# Changing a minibinder against a beta-lactamase-related protein

The target is a beta-lactamase-related domain-containing protein from an unclassified Thalassotalea, possibly a single domain of it.

Target sequence: MLTVHHDSWGLGPELEQHDKGLVFSHGGKNAGFTNDLLAYADSANGIVIMSNGDNAGPLIEELKIAISVHYGWDLASSLLLKPAELAEKFRSSIVGTYSFDRDPEYTVSIALHKGKIEVHDHGRDQKLQFIATGEDTITNLTSGSKVKFNTDSKGKLVGLTWAGSYKFTKAED

Starting minibinder: MSDPSFARLSLVFDGFEVDTTLPNEGGSELDLLIAIFKEEKDDDDDDTSVTITILSLTLKYDEDEGRAVLVNEVVFTIKIKR

The two are predicted to dock like this:
Amino acid sequence: MLTVHHDSWGLGPELEQHDKGLVFSHGGKNAGFTNDLLAYADSANGIVIMSNGDNAGPLIEELKIAISVHYGWDLASSLLLKPAELAEKFRSSIVGTYSFDRDPEYTVSIALHKGKIEVHDHGRDQKLQFIATGEDTITNLTSGSKVKFNTDSKGKLVGLTWAGSYKFTKAED
Amino acid sequence: MSDPSFARLSLVFDGFEVDTTLPNEGGSELDLLIAIFKEEKDDDDDDTSVTITILSLTLKYDEDEGRAVLVNEVVFTIKIKR
């Protein structure tokens, strides 16, 4: 069996659990090209888009959605975010730093800033804006990627799961 | 509705239509290569196939029309039986 392992989240395909299956995705820019790959991990259903335009991002997103809708896939969908309130036990306790279980030097930090949930992805050096969309779930406003908070048997926050696939453990402060 | 940085267009391929937007970048041309992989199962249960639809598109903002237009399209399909 051929297995591909990427221990660094920033260098390989991303995995996200969707309702219709595990989806892997990969994108990048190379010498004036923008590339995007989006496919189910367990079937031969997927989309590849390449473009020579620097400003093609919005078009590529619309194409992925339209193709997905046409074939009955949930590879890409329009973002329809339904704000919700986090459970009381999470409101301030989610603040802090979380280490990726498979590479603890890769961390993300969560802060509350002017009533907004800001996530700093230190592995990719990105600041991301999230909103609460469930009692234990926050969602990236731009990408729609979900973060679910993990609790122990006593309800104590111990970590999070990013995109349904990547587990992080909360650092004790 | 209309954003001077974007133009609407409709793309038609593989029996469906895509409504989308294109950035308005002063007469720029945009080339797209799209590959769609689709697995289909035969009712006989023993056969599957993968259809690869490949589209090569060139889009250009048309200042006279005030919108993006499709100026070139090549479509072909590869079918692989398993």
């Amino acid at each position: 069996m051929l297995t591909v392992h990427h221990d660094s989240w920033g260098l390989g395909p991303e995995l996200e659990q969707h309702d219709k299956g595990l989806v892997f995705s990969h994108g990048g820019k190379n010498a004036g090209f923008t590339n995007d790959l989006l496919a189910y991990a367990d079937s031969a259903n997927g989309i590849v888009i390449m473009s020579n335009g620097d400003n093609a991002g919005p078009l590529i997103e619309e194409l992925k959605i339209a193709i997905s809708v046409h074939y009955g896939w949930d590879l890409a969908s329009s973002l329809l975010l339904k704000p919700a309130e986090l459970a009381e036990k999470f409101r301030s306790s989610i603040v802090g730093t979380y280490s990726f279980d498979r590479d603890p030097e890769y961390t993300v930090s969560i802060a509350l800033h002017k009533g907004k949930i800001e996530v700093h992805d230190h592995g990719r050096d990105q600041k991301l804006q999230f909103i609460a969309t469930g009692e234990d779930t926050i969602t990236n406003l731009t990408s729609g990627s979900k973060v679910k908070f993990n609790t122990d048997s006593k309800g104590k926050l111990v970590g999070l799961t990013w995109a349904g696939s990547y587990k992080f453990t909360k650092a004790e402060d | 509705m209309s954003d001077p940085s974007f133009a609407r267009l409709s793309l038609v391929f593989d029996g469906f239509e895509v409504d989308t937007t294109l950035p308005n970048e002063g007469g720029s041309e945009l080339d797209l290569l799209i590959a769609i992989f689709k697995e289909e199962k035969d009712d006989d249960d023993d056969d599957t196939s993968v259809t690869i639809t490949i589209l090569s598109l060139t889009l250009k903002y048309d200042e006279d029309e005030g919108r993006a237009v499709l100026v070139n399209e090549v479509v072909f399909t590869i079918k692989i039986k398993r």

Every structure and outcome here reflects a computed view of the interface rather than a laboratory measurement.

## Trial 1: Leu32Ala and Ile36Glu

Predicted affinity for the target after Leu32Ala and Ile36Glu: greatly reduced. Both positions lie on binder strand 3, which pairs with a target strand. Leu32 rests against target Leu59 and Leu63, and Ile36 against target Ile67, Tyr71 and Trp73. The variant cannot be placed reliably, plausibly because alanine leaves a gap and glutamate brings charge into a nonpolar patch. The starting design remains the reference, the best design so far.

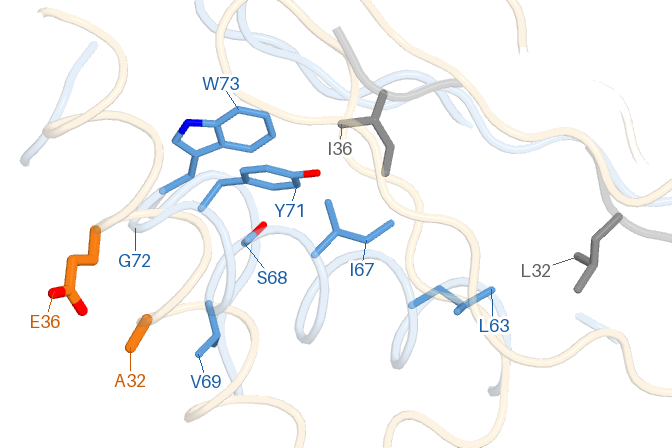
Leu32Ala and Ile36Glu overlaid on the reference pose, with old side chains gray, new ones orange and target residues, including Leu63, Ile67, Tyr71 and Trp73, blue. Only one of the repeated predictions is pictured each time, with dashes for its possible hydrogen bonds; only those that persist from model to model count as bonds in the text.

## Trial 2: Leu30Ile and Lys38Gln

Here's what Leu30Ile and Lys38Gln do to this binder: they leave predicted affinity about the same. On strand 3, Leu30 meets target Ala56, whereas isoleucine only grazes target Ser51, Asn52 and Gly53. Glutamine keeps lysine's contacts with target Tyr71 and Trp73, suggesting that these rings do not need a positive partner. Neither change is kept.

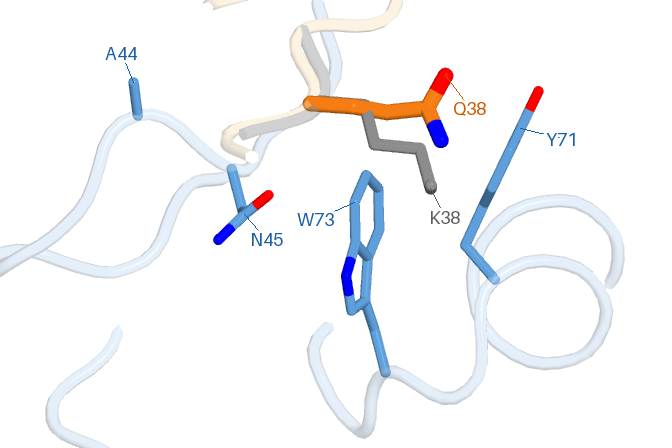
Lys38Gln with target Ala44, Asn45, Tyr71 and Trp73.

## Trial 3: Phe16Gln and Ile34Tyr

So, the Phe16Gln and Ile34Tyr variant versus the reference: the variant is predicted to bind more weakly. Phe16, on strand 2, covers Ala66, Ile67 and His70 of the target helix, while glutamine merely brushes His70. On strand 3, tyrosine retains Ile34's contacts with target Ile49 and Leu63 and adds Ile67. Lost nonpolar cover at position 16 is a likely cause, though tyrosine's bulk may contribute. The reference stands.

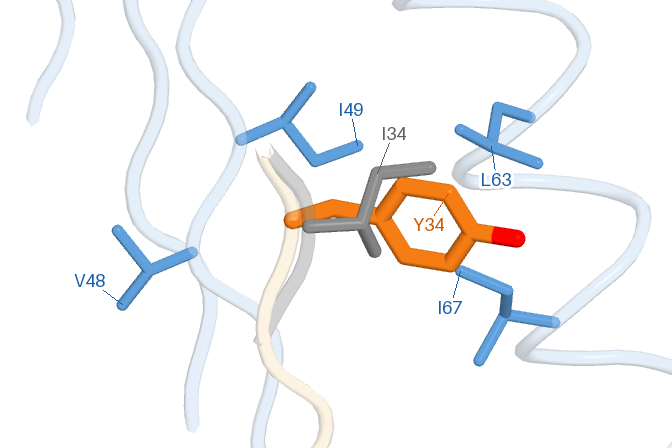
Ile34Tyr with target Val48, Ile49, Leu63 and Ile67.

## Trial 4: Gly15Ser and Glu25His

Modelled affinity after Gly15Ser and Glu25His: essentially unchanged. Both are loop positions. Gly15 skims target His70, and serine finds no lasting partner. Histidine replaces Glu25's hydrogen bond to target Asn55 with simple packing, so that bond seems dispensable, as polar contacts competing with water often are. Both changes are dropped.

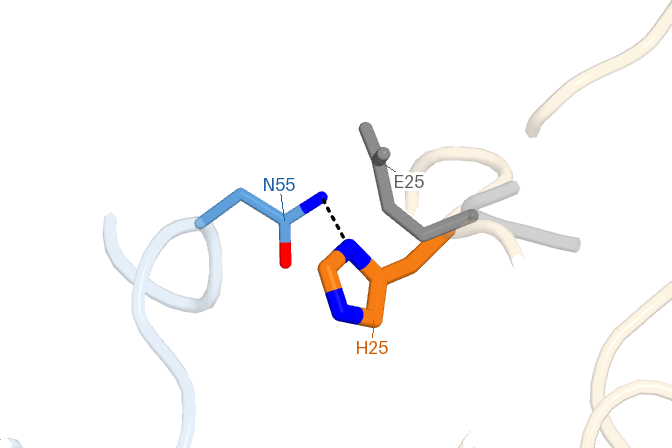
Glu25His with target Asn55.

## Trial 5: Leu9Phe and Arg67Lys

Here's what Leu9Phe and Arg67Lys do: they keep computed affinity roughly level. On strand 1, the larger phenylalanine reaches target Leu59, where leucine has no consistent contact. Binder position 67, on strand 5, has no stable target partner with either side chain. An added contact need not bring a gain, and the reference stays.

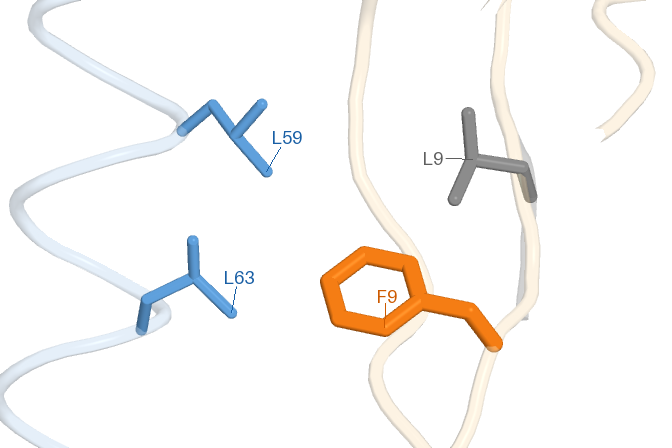
Leu9Phe with target Leu59 and Leu63, the old binder overlaid on the new pose.

## Trial 6: Phe16Ile and Lys38His

So, Phe16Ile with Lys38His versus the reference: the variant is predicted to bind tighter. Isoleucine keeps phenylalanine's contacts with target Ala66, Ile67 and His70, and histidine keeps lysine's with target Tyr71 and Trp73. Binder Phe13 gains target Leu63, while a few other contacts lapse.

Beta-branched isoleucine suits a strand, and histidine's ring may fit well against aromatic neighbors, but neither change is tested alone. Both are carried into the new reference.

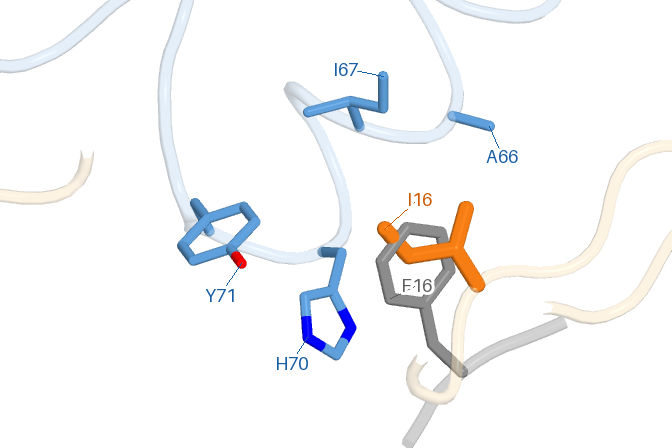
Phe16Ile with target Ala66, Ile67, His70 and Tyr71.

## Trial 7: Asp14Asn and Asp31Asn

Expected affinity after Asp14Asn and Asp31Asn: about the same. Binder loop residue 14 loses its hydrogen bond to target Tyr71. On strand 3, residue 31 loses its side-chain bond to target Asn52 but keeps its backbone bonds and packing there. Neither negative charge appears essential. The reference is retained.

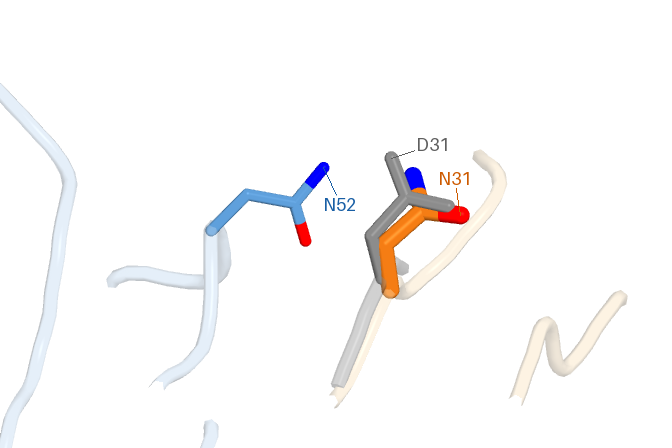
Asp31Asn with target Asn52.

## Trial 8: Leu9Ile and Leu33Val

Here's what Leu9Ile and Leu33Val do: they make little difference to predicted affinity. In the current reference Leu9 touches target Leu59, and so does isoleucine. Valine preserves Leu33's packing and backbone hydrogen bond with target Met50, as one would expect when strand pairing runs through the main chain. Neither change is adopted.

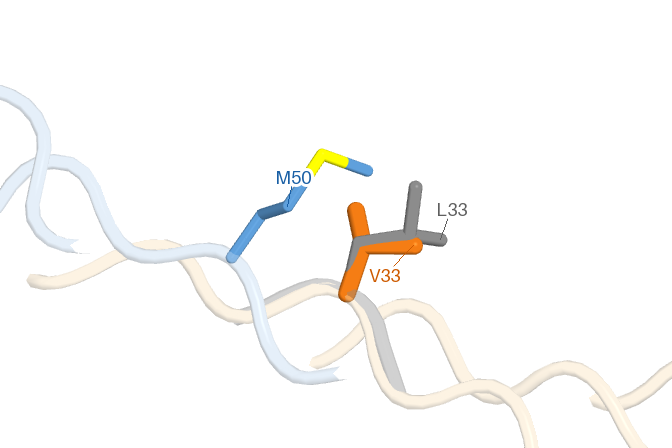
Leu33Val with target Met50.

## Trial 9: Pro23Tyr and Leu32Asp

So, Pro23Tyr with Leu32Asp versus the reference: the variant is predicted to bind far more weakly. Pro23, on strand 2, lies against target Asn55, and Leu32 against target Ser51, Leu59 and Leu63. No dependable complex emerges for the variant. Burying aspartate among leucines is probably costly, which echoes trial 1, although both trials include a second change. The reference holds.

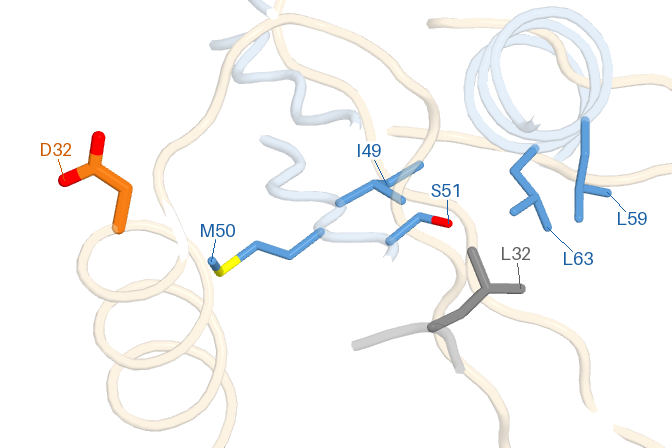
Leu32Asp overlaid on the reference pose, with target Ile49, Met50, Ser51, Leu59 and Leu63.

## Trial 10: Glu29Leu and Leu30Gly

Computed affinity after Glu29Leu and Leu30Gly: sharply reduced. Early in strand 3, Glu29 hardly reaches target Asn52, while Leu30 sits against target Ala56. The variant's placement is too uncertain to read contacts from. Glycine removes a nonpolar side chain and may loosen the strand, which would fit the earlier tolerance of isoleucine, but Glu29Leu could also matter. Both are discarded.

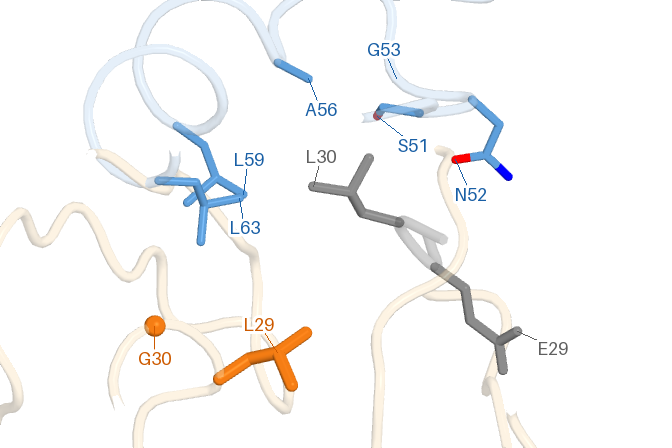
Leu30Gly and Glu29Leu overlaid on the reference pose, with target residues including Asn52, Ala56 and Leu59.

## Trial 11: Pro23Asp and Glu25Gln

Here's what Pro23Asp and Glu25Gln do: they leave modelled affinity about where it is. Binder residue 23 trades packing against target Asn55 for a backbone hydrogen bond to it, and residue 25 gives up a faint contact with the same asparagine. This edge of the interface seems permissive. The reference is unchanged.

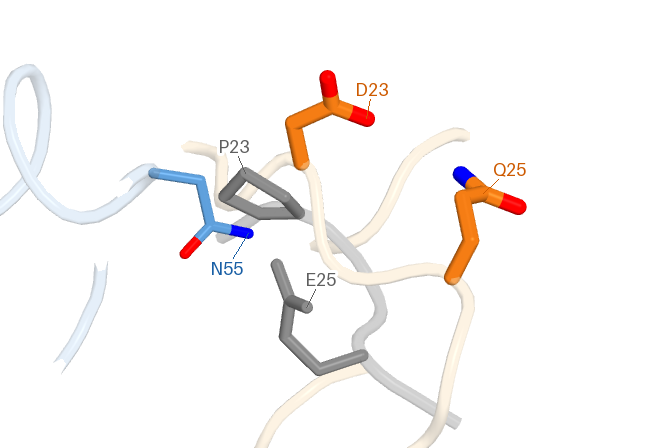
Pro23Asp and Glu25Gln with target Asn55.

## Trial 12: Asp14Asn and Leu55Ile

So, Asp14Asn with Leu55Ile versus the reference: the variant is predicted to bind tighter. Binder residue 14 again loses its bond to target Tyr71 and only grazes His70. Binder position 55, on strand 4, has no persistent target contact before or after, so the local contacts do not explain the gain.

Elsewhere, binder Thr20 gains a hydrogen bond to target Glu62, and binder Leu22 and Pro23 settle against target Pro58, while some packing on target Leu63 and Asn55 disappears. Isoleucine may subtly adjust the binder's sheet, but its effect is not isolated. Both changes enter the new reference.

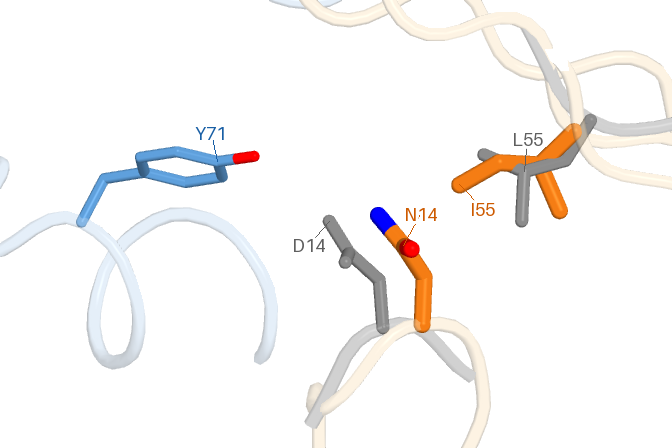
Asp14Asn and Leu55Ile with target Tyr71.

## Trial 13: Val18Phe and Asp31His

Predicted affinity after Val18Phe and Asp31His: reduced. On strand 2, Val18 only skims target Leu63 and Ala66, whereas phenylalanine presses on both and on target Leu59. However, binder Leu22 and Pro23 lose target Pro58, so the ring may displace neighboring packing. Histidine also lacks Asp31's side-chain bond to target Asn52, although trial 7 tolerates that loss. Neither change is kept.

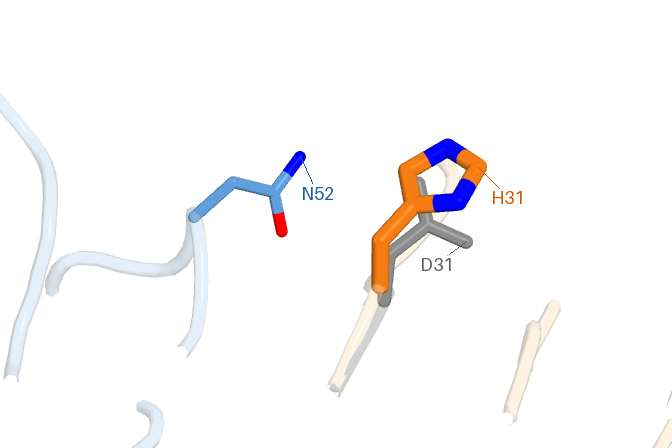
Asp31His with target Asn52.

## Trial 14: Glu25Arg and Ile36Ala

Here's what Glu25Arg and Ile36Ala do: they lower expected affinity. Arginine still hydrogen-bonds to target Asn55, as Glu25 does in this reference. Alanine keeps only target Tyr71, losing Ile36's reach to Ile67 and Trp73. Since position 25 accepts other substitutions, the underfilled patch is the likelier cause. The reference stays.

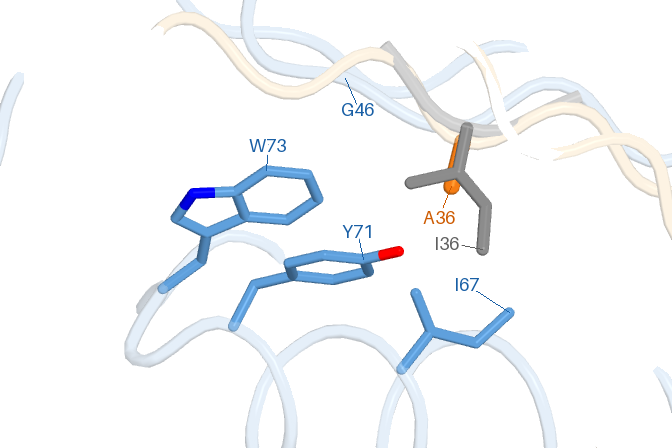
Ile36Ala with target Gly46, Ile67, Tyr71 and Trp73.

## Trial 15: Gly15Leu and Asp31Lys

So, Gly15Leu with Asp31Lys versus the reference: the variant is predicted to bind more weakly. Gly15's backbone bond to target His70 vanishes, and binder Ile16 loses target Ala66, Ile67 and His70. Leucine may distort a loop that accepts the smaller serine. Lysine keeps the backbone bonds to target Asn52 but loses Asp31's side-chain bond and packing. Either change could be responsible, and neither is carried forward.

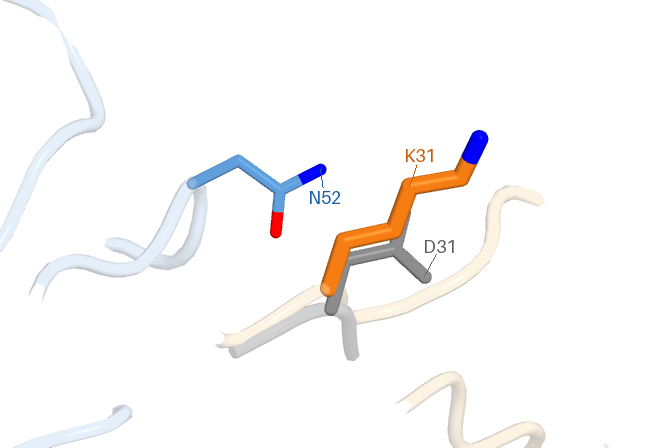
Asp31Lys with target Asn52.

## The design with Asp14Asn, Phe16Ile, Lys38His and Leu55Ile

The best design overall is the reference from trial 12. It is predicted to bind far better than the start, and its interface is modelled with confidence.

Final sequence: MSDPSFARLSLVFNGIEVDTTLPNEGGSELDLLIAIFHEEKDDDDDDTSVTITIISLTLKYDEDEGRAVLVNEVVFTIKIKR

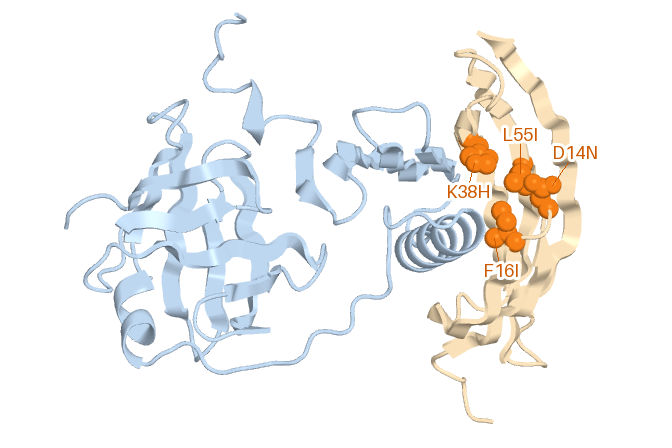
The whole final complex, with the target pale blue, the binder pale orange and side chains that differ from the start as orange spheres.

## What this target wants from a binder

The predictions favor a strand that extends the target's sheet, with binder residues 31, 33, 35 and 37 bonding through their backbones to target Asn52, Met50, Val48 and Gly46. Along it they favor substantial nonpolar side chains: leucine or isoleucine at 30, leucine at 32 against target Leu59, and isoleucine at 36 against target Ile67, Tyr71 and Trp73.

Around this core, the best modelled combination has isoleucine at binder position 16 on the target helix, isoleucine at 34 on target Ile49, and histidine at 38 beside the aromatic pair. A small residue at 15 and aspartate or asparagine at 31 also appear suitable. Binder Asn14 and Ile55 help as a pair despite little direct contact, while positions 9, 25 and 33 tolerate some variation.

Because every change comes with a partner, the cautions are inferences. The predictions disfavor charge or truncation at binder positions 32 and 36, glycine at 30, a polar side chain at 16, and extra bulk at 15, 18 or 31.